Designing a nanobody against a virulence factor domain-containing protein

The target is a virulence factor domain-containing protein from the FCB group, possibly a single domain of it.

Target sequence: MIGMAEQTTYQVLYWREIPAQIRVYANSRPKSYQLPERFQLKIDRIAMEEGLANTDAYLEQWRWTDKATREGEPEKVAQQLIEELSSD

Starting nanobody, numbered sequentially along the chain: EVQLVESGGGQVETGGSLRLSCQASGSDPDVSIAAWFRQRPGKEREFVATILILNGRATYGSSVKGRFTISRDNAKSTVYLQMNSLKPEDTAVYYCYALAPSGPSWGQGTQVTVSS

Computed backbone of the complex, before any changes:
């Protein structure tokens, strides 16, 4: 950890490589943020197209990343992560 | 870590209804995804329903769609499975599953028996 300014610990929820939520940890309670709805719609479309409904395979592809840190206040870090994950 | 406790199982006649509950507890019971699975006698465990906790979006297995409803009460950290129009083939042990940032958890299971 690079310590001088405020550091925020975070995790990202993915389905395969598609991000869905961000969770940030602060001195207060952790908070979760949804990514834009288009990401969930993409997940739904792929699951339907590949016939993954009714199987463990769909659920097994949801994963939280390991905890990571980034400099900044929790709310600012969450916004930065959403912008970065949403750009492309 | 998250601990899951199922309740609401039991015996019911064909055509009847039951409501299963799954309550999450532990140091951080804030789950992101919850699901129900079941294991029928002599069969592999199979998917029943899932719900994304933050937005309430639900998905169902084809054999239960239209008869079962998954829901959540976030204030109680509880997920429900309302089972209507029960058939003998719904007889199974039903397991709650949840994914939290700390990892996945399974409940111990609750028996549902549907008699003819």
């Amino acid at each position: 950890m690079i310590g001088m300014a405020e550091q925020t610990t975070y995790q990202v929820l993915y389905w395969r490589e598609i991000p869905a939520q961000i969770r940030v940890y602060a001195n207060s309670r952790p908070k979760s943020y949804q990514l834009p709805e288009r990401f969930q719609l993409k997940i739904d479309r792929i699951a339907m197209e590949e016939g993954l409904a009714n199987t463990d395979a769909y659920l097994e592809q949801w994963r939280w990343t390991d905890k990571a840190t980034r400099e900044g206040e929790p709310e600012k870090v969450a916004q930065q992560l959403i912008e970065e994950l949403s750009s492309d | 870590e998250v601990q899951l406790v199922e309740s609401g199982g039991g015996q019911v006649e064909t055509g009847g209804s039951l409501r299963l509950s799954c309550q999450a507890s532990g140091s951080d019971p804030d789950v992101s995804i919850a699901a129900w699975f079941r294991q029928r006698p002599g069969k592999e465990r199979e998917f029943v329903a899932t719900i994304l906790i933050l937005n309430g979006r639900a998905t169902y297995g084809s054999s239960v769609k239209g008869r079962f409803t998954i829901s959540r009460d976030n204030a109680k950290s509880t997920v429900y499975l309302q089972m209507n129009s029960l058939k003998p083939e719904d007889t199974a042990v039903y397991y709650c599953y949840a994914l939290a940032p700390s990892g996945p958890s399974w409940g111990q299971g609750t028996q549902v028996t549907v008699s003819s």

All structures and binding outcomes below are computed predictions, not laboratory measurements.

1. The first round applies I33A+L54S to the starting binder, our initial parent. Ile33 in CDR1 rests against target Trp62, and Leu54 in CDR2 against target Gln21 and Gln34. The predicted interface is far worse than the parent's, and no reliable bound arrangement emerges. Both substitutions remove nonpolar bulk, a plausible cause, but their effects cannot be separated.

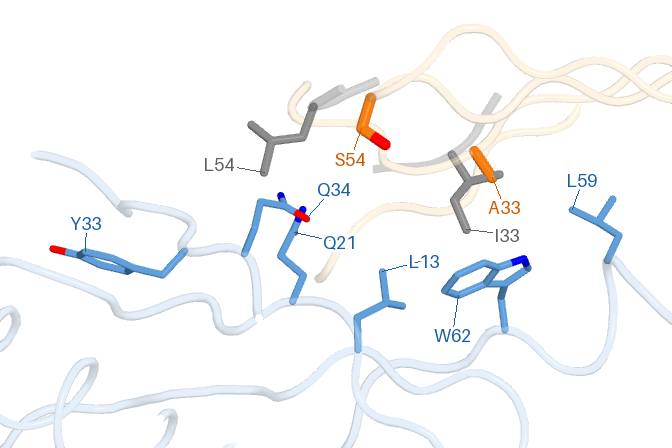
I33A+L54S near target Gln21, Gln34 and Trp62, with old side chains gray, new ones orange and target residues blue. Each close-up shows one of several predicted models, with close polar atoms joined by dashes; some don't hold up in repeat predictions, and the text doesn't count them.

2. D28Y+D30E changes two CDR1 aspartates that each form a salt bridge with target Arg23. The binder is predicted to bind less strongly, so the parent stays. Tyr28 finds no lasting partner, Glu30 makes only a backbone hydrogen bond with Arg23, and binder Pro101 loses its hydrogen bond to target Gln11. The lost charge pairing probably explains the decline.

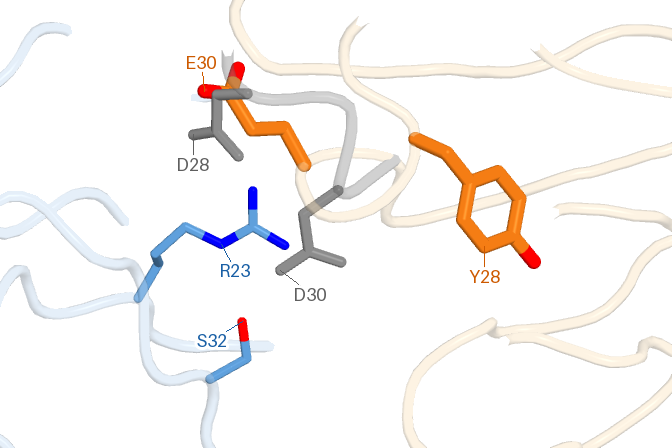
D28Y+D30E beside target Arg23 and Ser32.

3. S32D replaces a CDR1 serine that touches target Trp64 and hydrogen-bonds to it. Modelled association is disfavored relative to the parent. Asp32 keeps touching Trp64 and pairs with target Arg23, but binder Asp28 and Asp30 lose their salt bridges, and the Pro101 hydrogen bond goes too. A third carboxylate seems to compete for the same arginine.

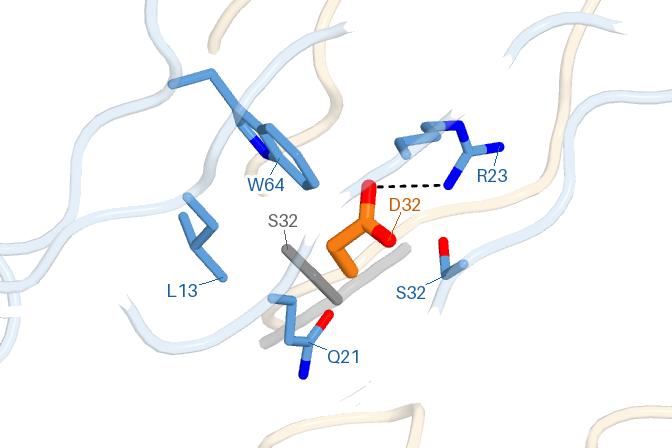
S32D with target Arg23 and Trp64.

4. I33V shortens the side chain lying against target Trp62 by one carbon. The predicted interface is about as good as the parent's, and the substitution is not adopted. Valine still reaches the indole ring, so a smaller branched hydrophobe appears sufficient.

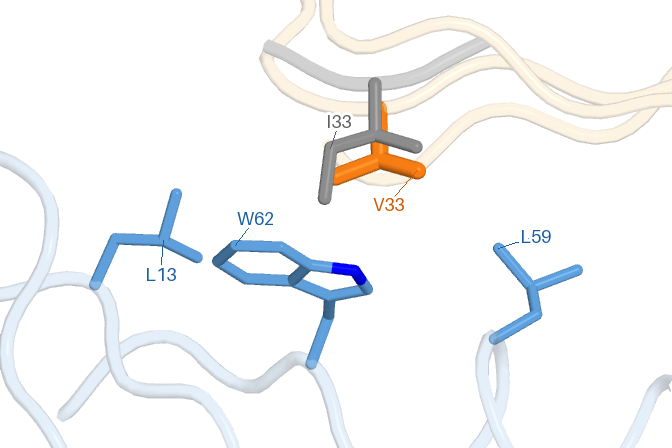
I33V with target Leu13, Leu59 and Trp62.

5. D28F changes just one of the aspartates paired with target Arg23. Predicted binding weakens. Phe28 makes no persistent contact, although binder Pro29 gains a backbone hydrogen bond to Arg23. As with tyrosine in round 2, an aromatic ring apparently offers nothing to replace the salt bridge.

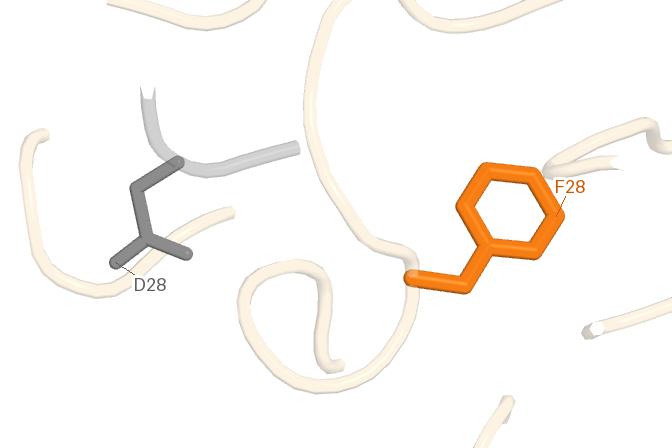
D28F, with the old binder laid onto the new pose and no target residue near enough to draw.

6. S32A+L52Y alters the serine bonded to target Trp64 and a CDR2 leucine that contacts target Trp62. Modelled association is favored, and this design becomes the parent. Ala32 stays against Trp64 without the hydrogen bond, while Tyr52 forms one with target Gln21. Tyrosine's length and hydroxyl may suit this partly polar surface, though the round does not isolate either substitution.

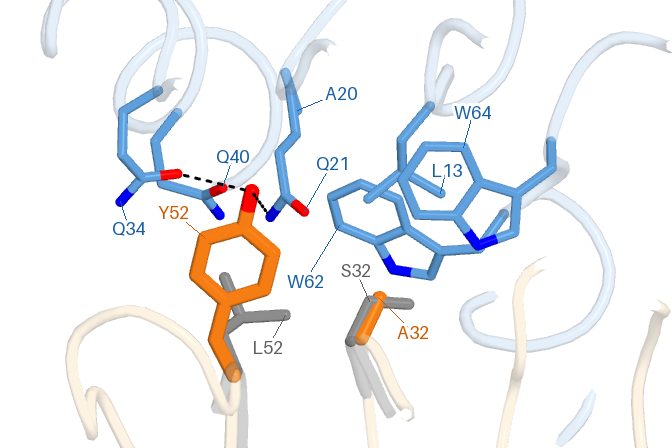
S32A+L52Y with target Gln21, Trp62 and Trp64.

7. P101M replaces a CDR3 proline that nestles against target Arg23 and Trp64 and makes a backbone hydrogen bond to target Gln11. The predicted interface is worse than the parent's. Methionine touches all three residues, but the hydrogen bond disappears. Proline's ring restricts the backbone and may hold its carbonyl in position for that bond.

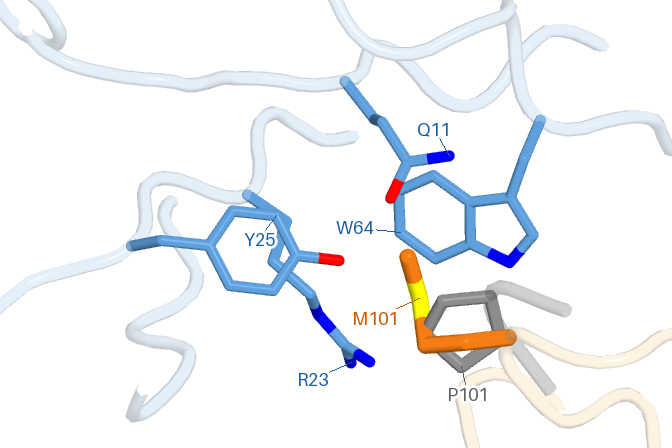
P101M with target Gln11, Arg23 and Trp64.

8. P101L puts leucine in place of the same proline. The binder is expected to bind less strongly. Leu101 contacts target Arg23 and Trp64 but not Gln11. Other contacts shift: binder Arg45 gains a salt bridge to target Asp56, while binder Asp28 loses its bridge to Arg23. Two hydrophobic replacements now suggest that proline's geometry matters more than bulk.

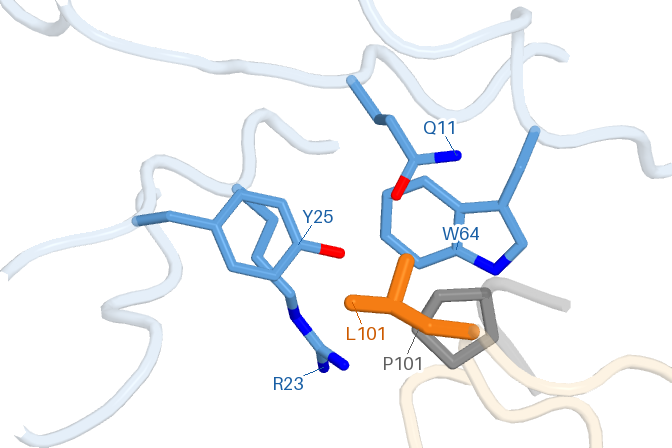
P101L with target Gln11, Arg23 and Trp64.

9. D30E lengthens an acidic side chain that lies against target Arg23 and pairs with its charge. Computed association is on par with the parent, which is retained. Glu30 preserves both interactions. Either acid seems acceptable here, pointing to D28Y as the likelier liability in round 2, although the parent has since changed.

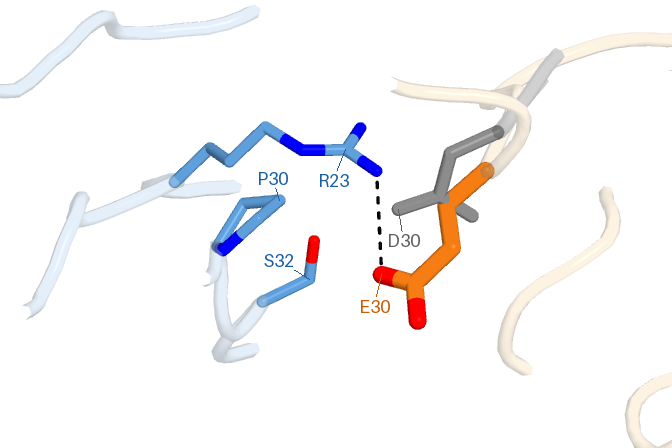
D30E with target Arg23, Pro30 and Ser32.

10. Y52L+R57S changes two CDR2 residues: Tyr52, hydrogen-bonded to target Gln21, and Arg57, which forms a salt bridge with target Asp44. The predicted interface is poorer than the parent's. Leu52 lies against target Gln40 and Trp62, while Ser57 has no stable partner. Two polar links vanish together, and either loss could contribute.

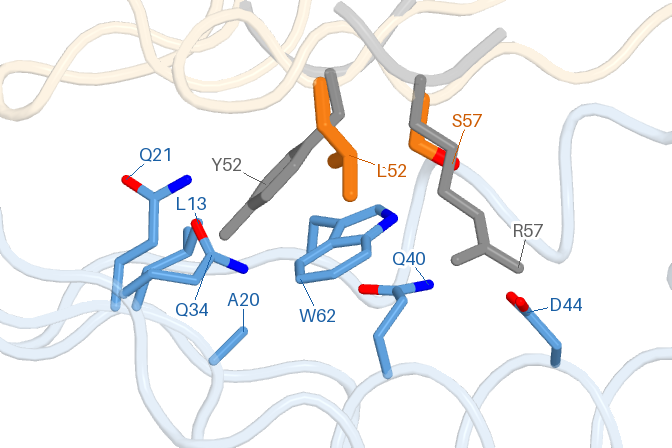
Y52L+R57S with target Gln21, Gln40, Asp44 and Trp62.

11. I33V+Y52L changes the isoleucine on target Trp62 and the tyrosine bonded to target Gln21. Predicted binding is weaker. Both new side chains touch Trp62, but the bond to Gln21 is gone. Since I33V alone was neutral in round 4, losing tyrosine is the probable cause, which also supports its role in round 6.

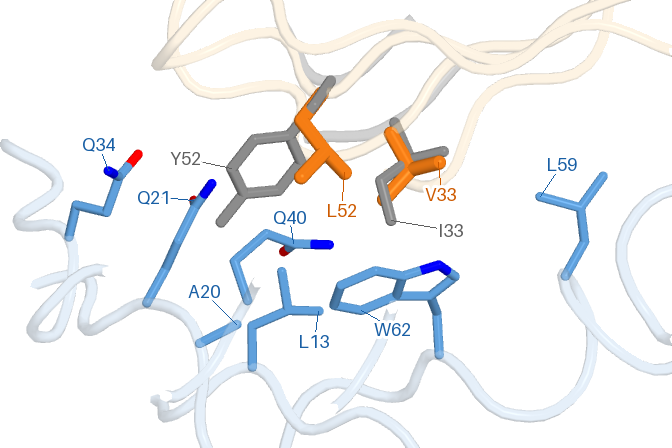
I33V+Y52L with target Gln21, Gln34 and Trp62.

12. I33V+N55L pairs the same change at target Trp62 with replacement of a CDR2 asparagine that only grazes target Gln34. Modelled association is favored over the parent, and both substitutions carry forward. Val33 maintains its contact, Leu55 settles against Gln34, and binder Ala32 now reaches target Leu13. Given valine's earlier neutrality, leucine is the likelier contributor, perhaps by covering the glutamine's methylene groups.

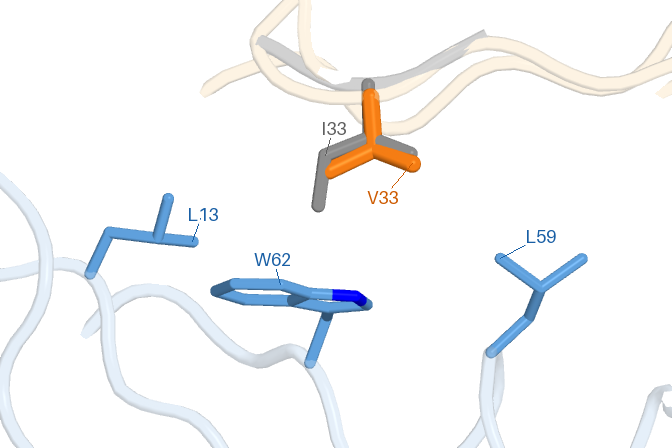
I33V with target Leu13, Leu59 and Trp62.

13. R57Q neutralizes the arginine that runs along target Gln40 and pairs with target Asp44. The predicted interface is worse than the parent's. Gln57 still touches Gln40 and hydrogen-bonds to it, but the salt bridge is lost. A neutral hydrogen bond apparently cannot stand in for a positive charge reaching Asp44.

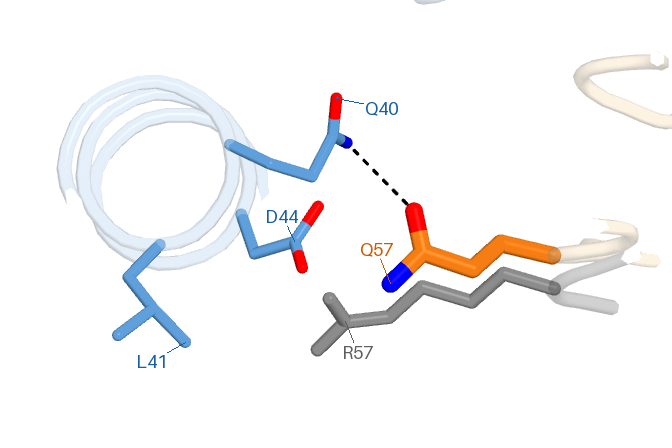
R57Q with target Gln40, Leu41 and Asp44.

14. T50M enlarges a CDR2 residue that makes only glancing contact with target Leu59. The binder is predicted to bind much less strongly. Met50 reaches target Tyr58 and Trp62, while binder Asp30 loses its close packing with target Arg23. These contacts do not explain so large a drop, though crowding is one possibility.

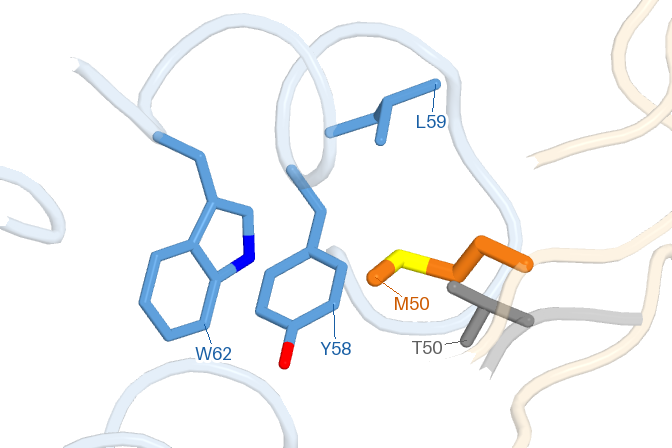
T50M with target Tyr58, Leu59 and Trp62.

15. V33S+L54F changes the valine on target Trp62 and the leucine against target Gln21 and Gln34. Computed association is strongly disfavored, and no dependable complex is obtained. Serine may be too small and polar for the indole, or phenylalanine too bulky for the glutamines. As in round 1, both positions change, so we cannot tell which is responsible.

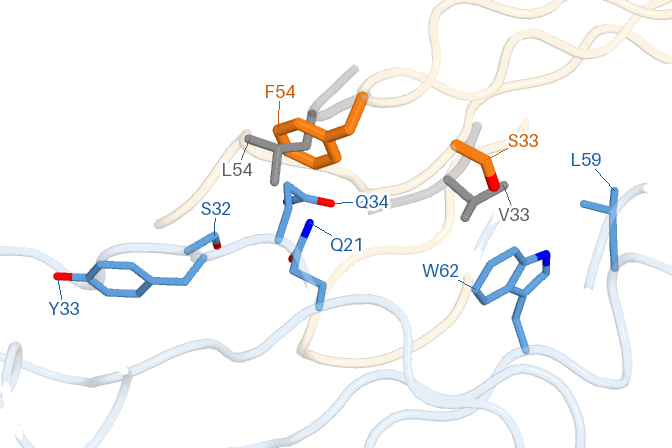
V33S+L54F with target Gln21, Gln34 and Trp62.

16. L99I swaps a CDR3 leucine touching target Trp62 and Trp64 for its isomer. The predicted interface is better, giving a new parent. Ile99 contacts only Trp62, but binder Asp28 gains a hydrogen bond to target Tyr25, and binder Tyr52 packs against target Gln21. Branching nearer the backbone may subtly reseat the binder, so the benefit could be indirect.

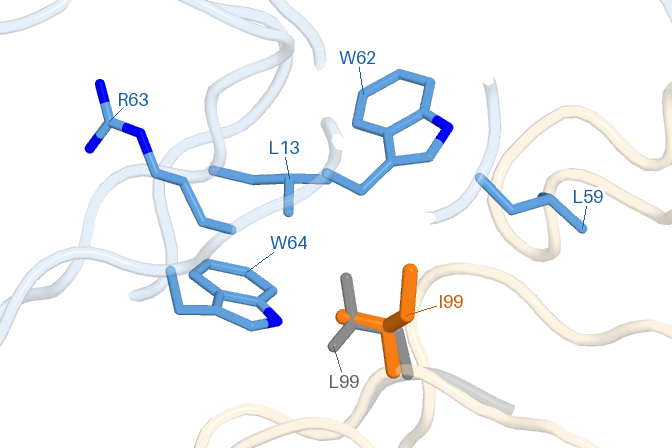
L99I with target Leu13, Trp62 and Trp64.

17. P104S replaces a CDR3 proline with no sustained target contact. Predicted binding strength is essentially unchanged, and the parent stays. Ser104 also remains unengaged, although binder Tyr52 loses its packing on target Gln21. Unlike position 101, this site probably lies outside the working interface.

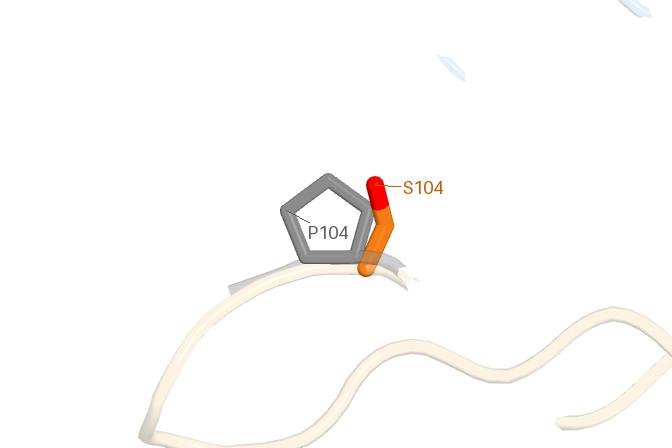
P104S, with no target residue close enough to draw.

18. R57S+A100L changes the arginine paired with target Asp44 and a CDR3 alanine that makes a backbone hydrogen bond with target Trp64. Modelled association is strongly disfavored relative to the parent. Leu100 keeps the backbone bond, but Ser57 is left without a partner, and binder Asp28 and Tyr52 lose their hydrogen bonds to target Tyr25 and Gln21. The missing salt bridge fits rounds 10 and 13, though leucine's bulk may add to the cost.

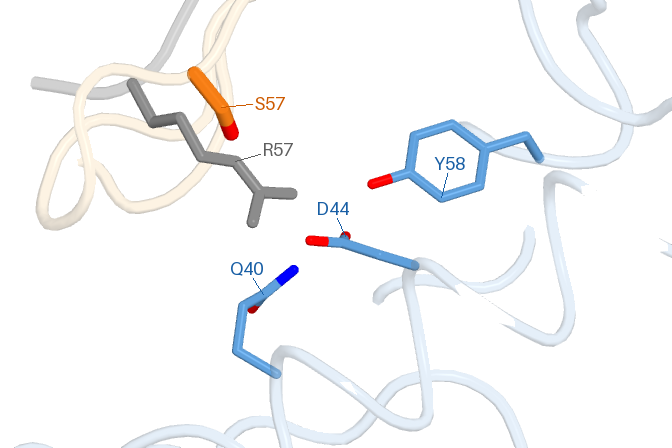
R57S with target Gln40, Asp44 and Tyr58.

The best design is the parent from round 16, carrying S32A+I33V+L52Y+N55L+L99I. Its interface is modelled with confidence and predicted to be far better than the starting one.

Final sequence: EVQLVESGGGQVETGGSLRLSCQASGSDPDVAVAAWFRQRPGKEREFVATIYILLGRATYGSSVKGRFTISRDNAKSTVYLQMNSLKPEDTAVYYCYAIAPSGPSWGQGTQVTVSS

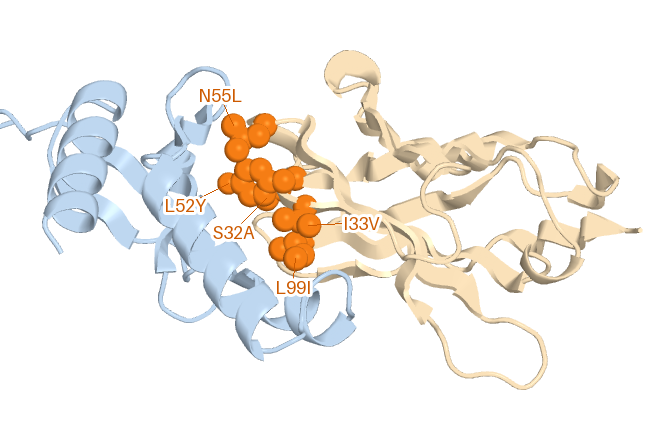
The final complex, with the target pale blue, the binder pale orange and side chains that differ from the start as orange spheres.

For this target, the predictions favor a compact nonpolar core flanked by charge pairs. Binder Val33 and Ile99 cover target Trp62, while Ala32 and Pro101 meet target Trp64. Binder Ala100 and Pro101 add backbone hydrogen bonds to target Trp64 and Gln11. Framework Phe37 and Phe47 lie against target Leu59, though neither was varied.

Around that core, target Arg23 favors aspartate at binder position 28 and either acid at 30, and target Asp44 favors arginine at 57. Target Gln21 and Gln34 suit Tyr52, which both packs and hydrogen-bonds, together with leucines at 54 and 55.

The predictions argue against aromatics at 28, an extra acid at 32, methionine at 50, a return to leucine at 52, loss of charge at 57 and replacing Pro101 with larger hydrophobes. Changing 33 and 54 together also fares badly in both forms tried. New contacts are generally not favored when they cost an existing salt bridge.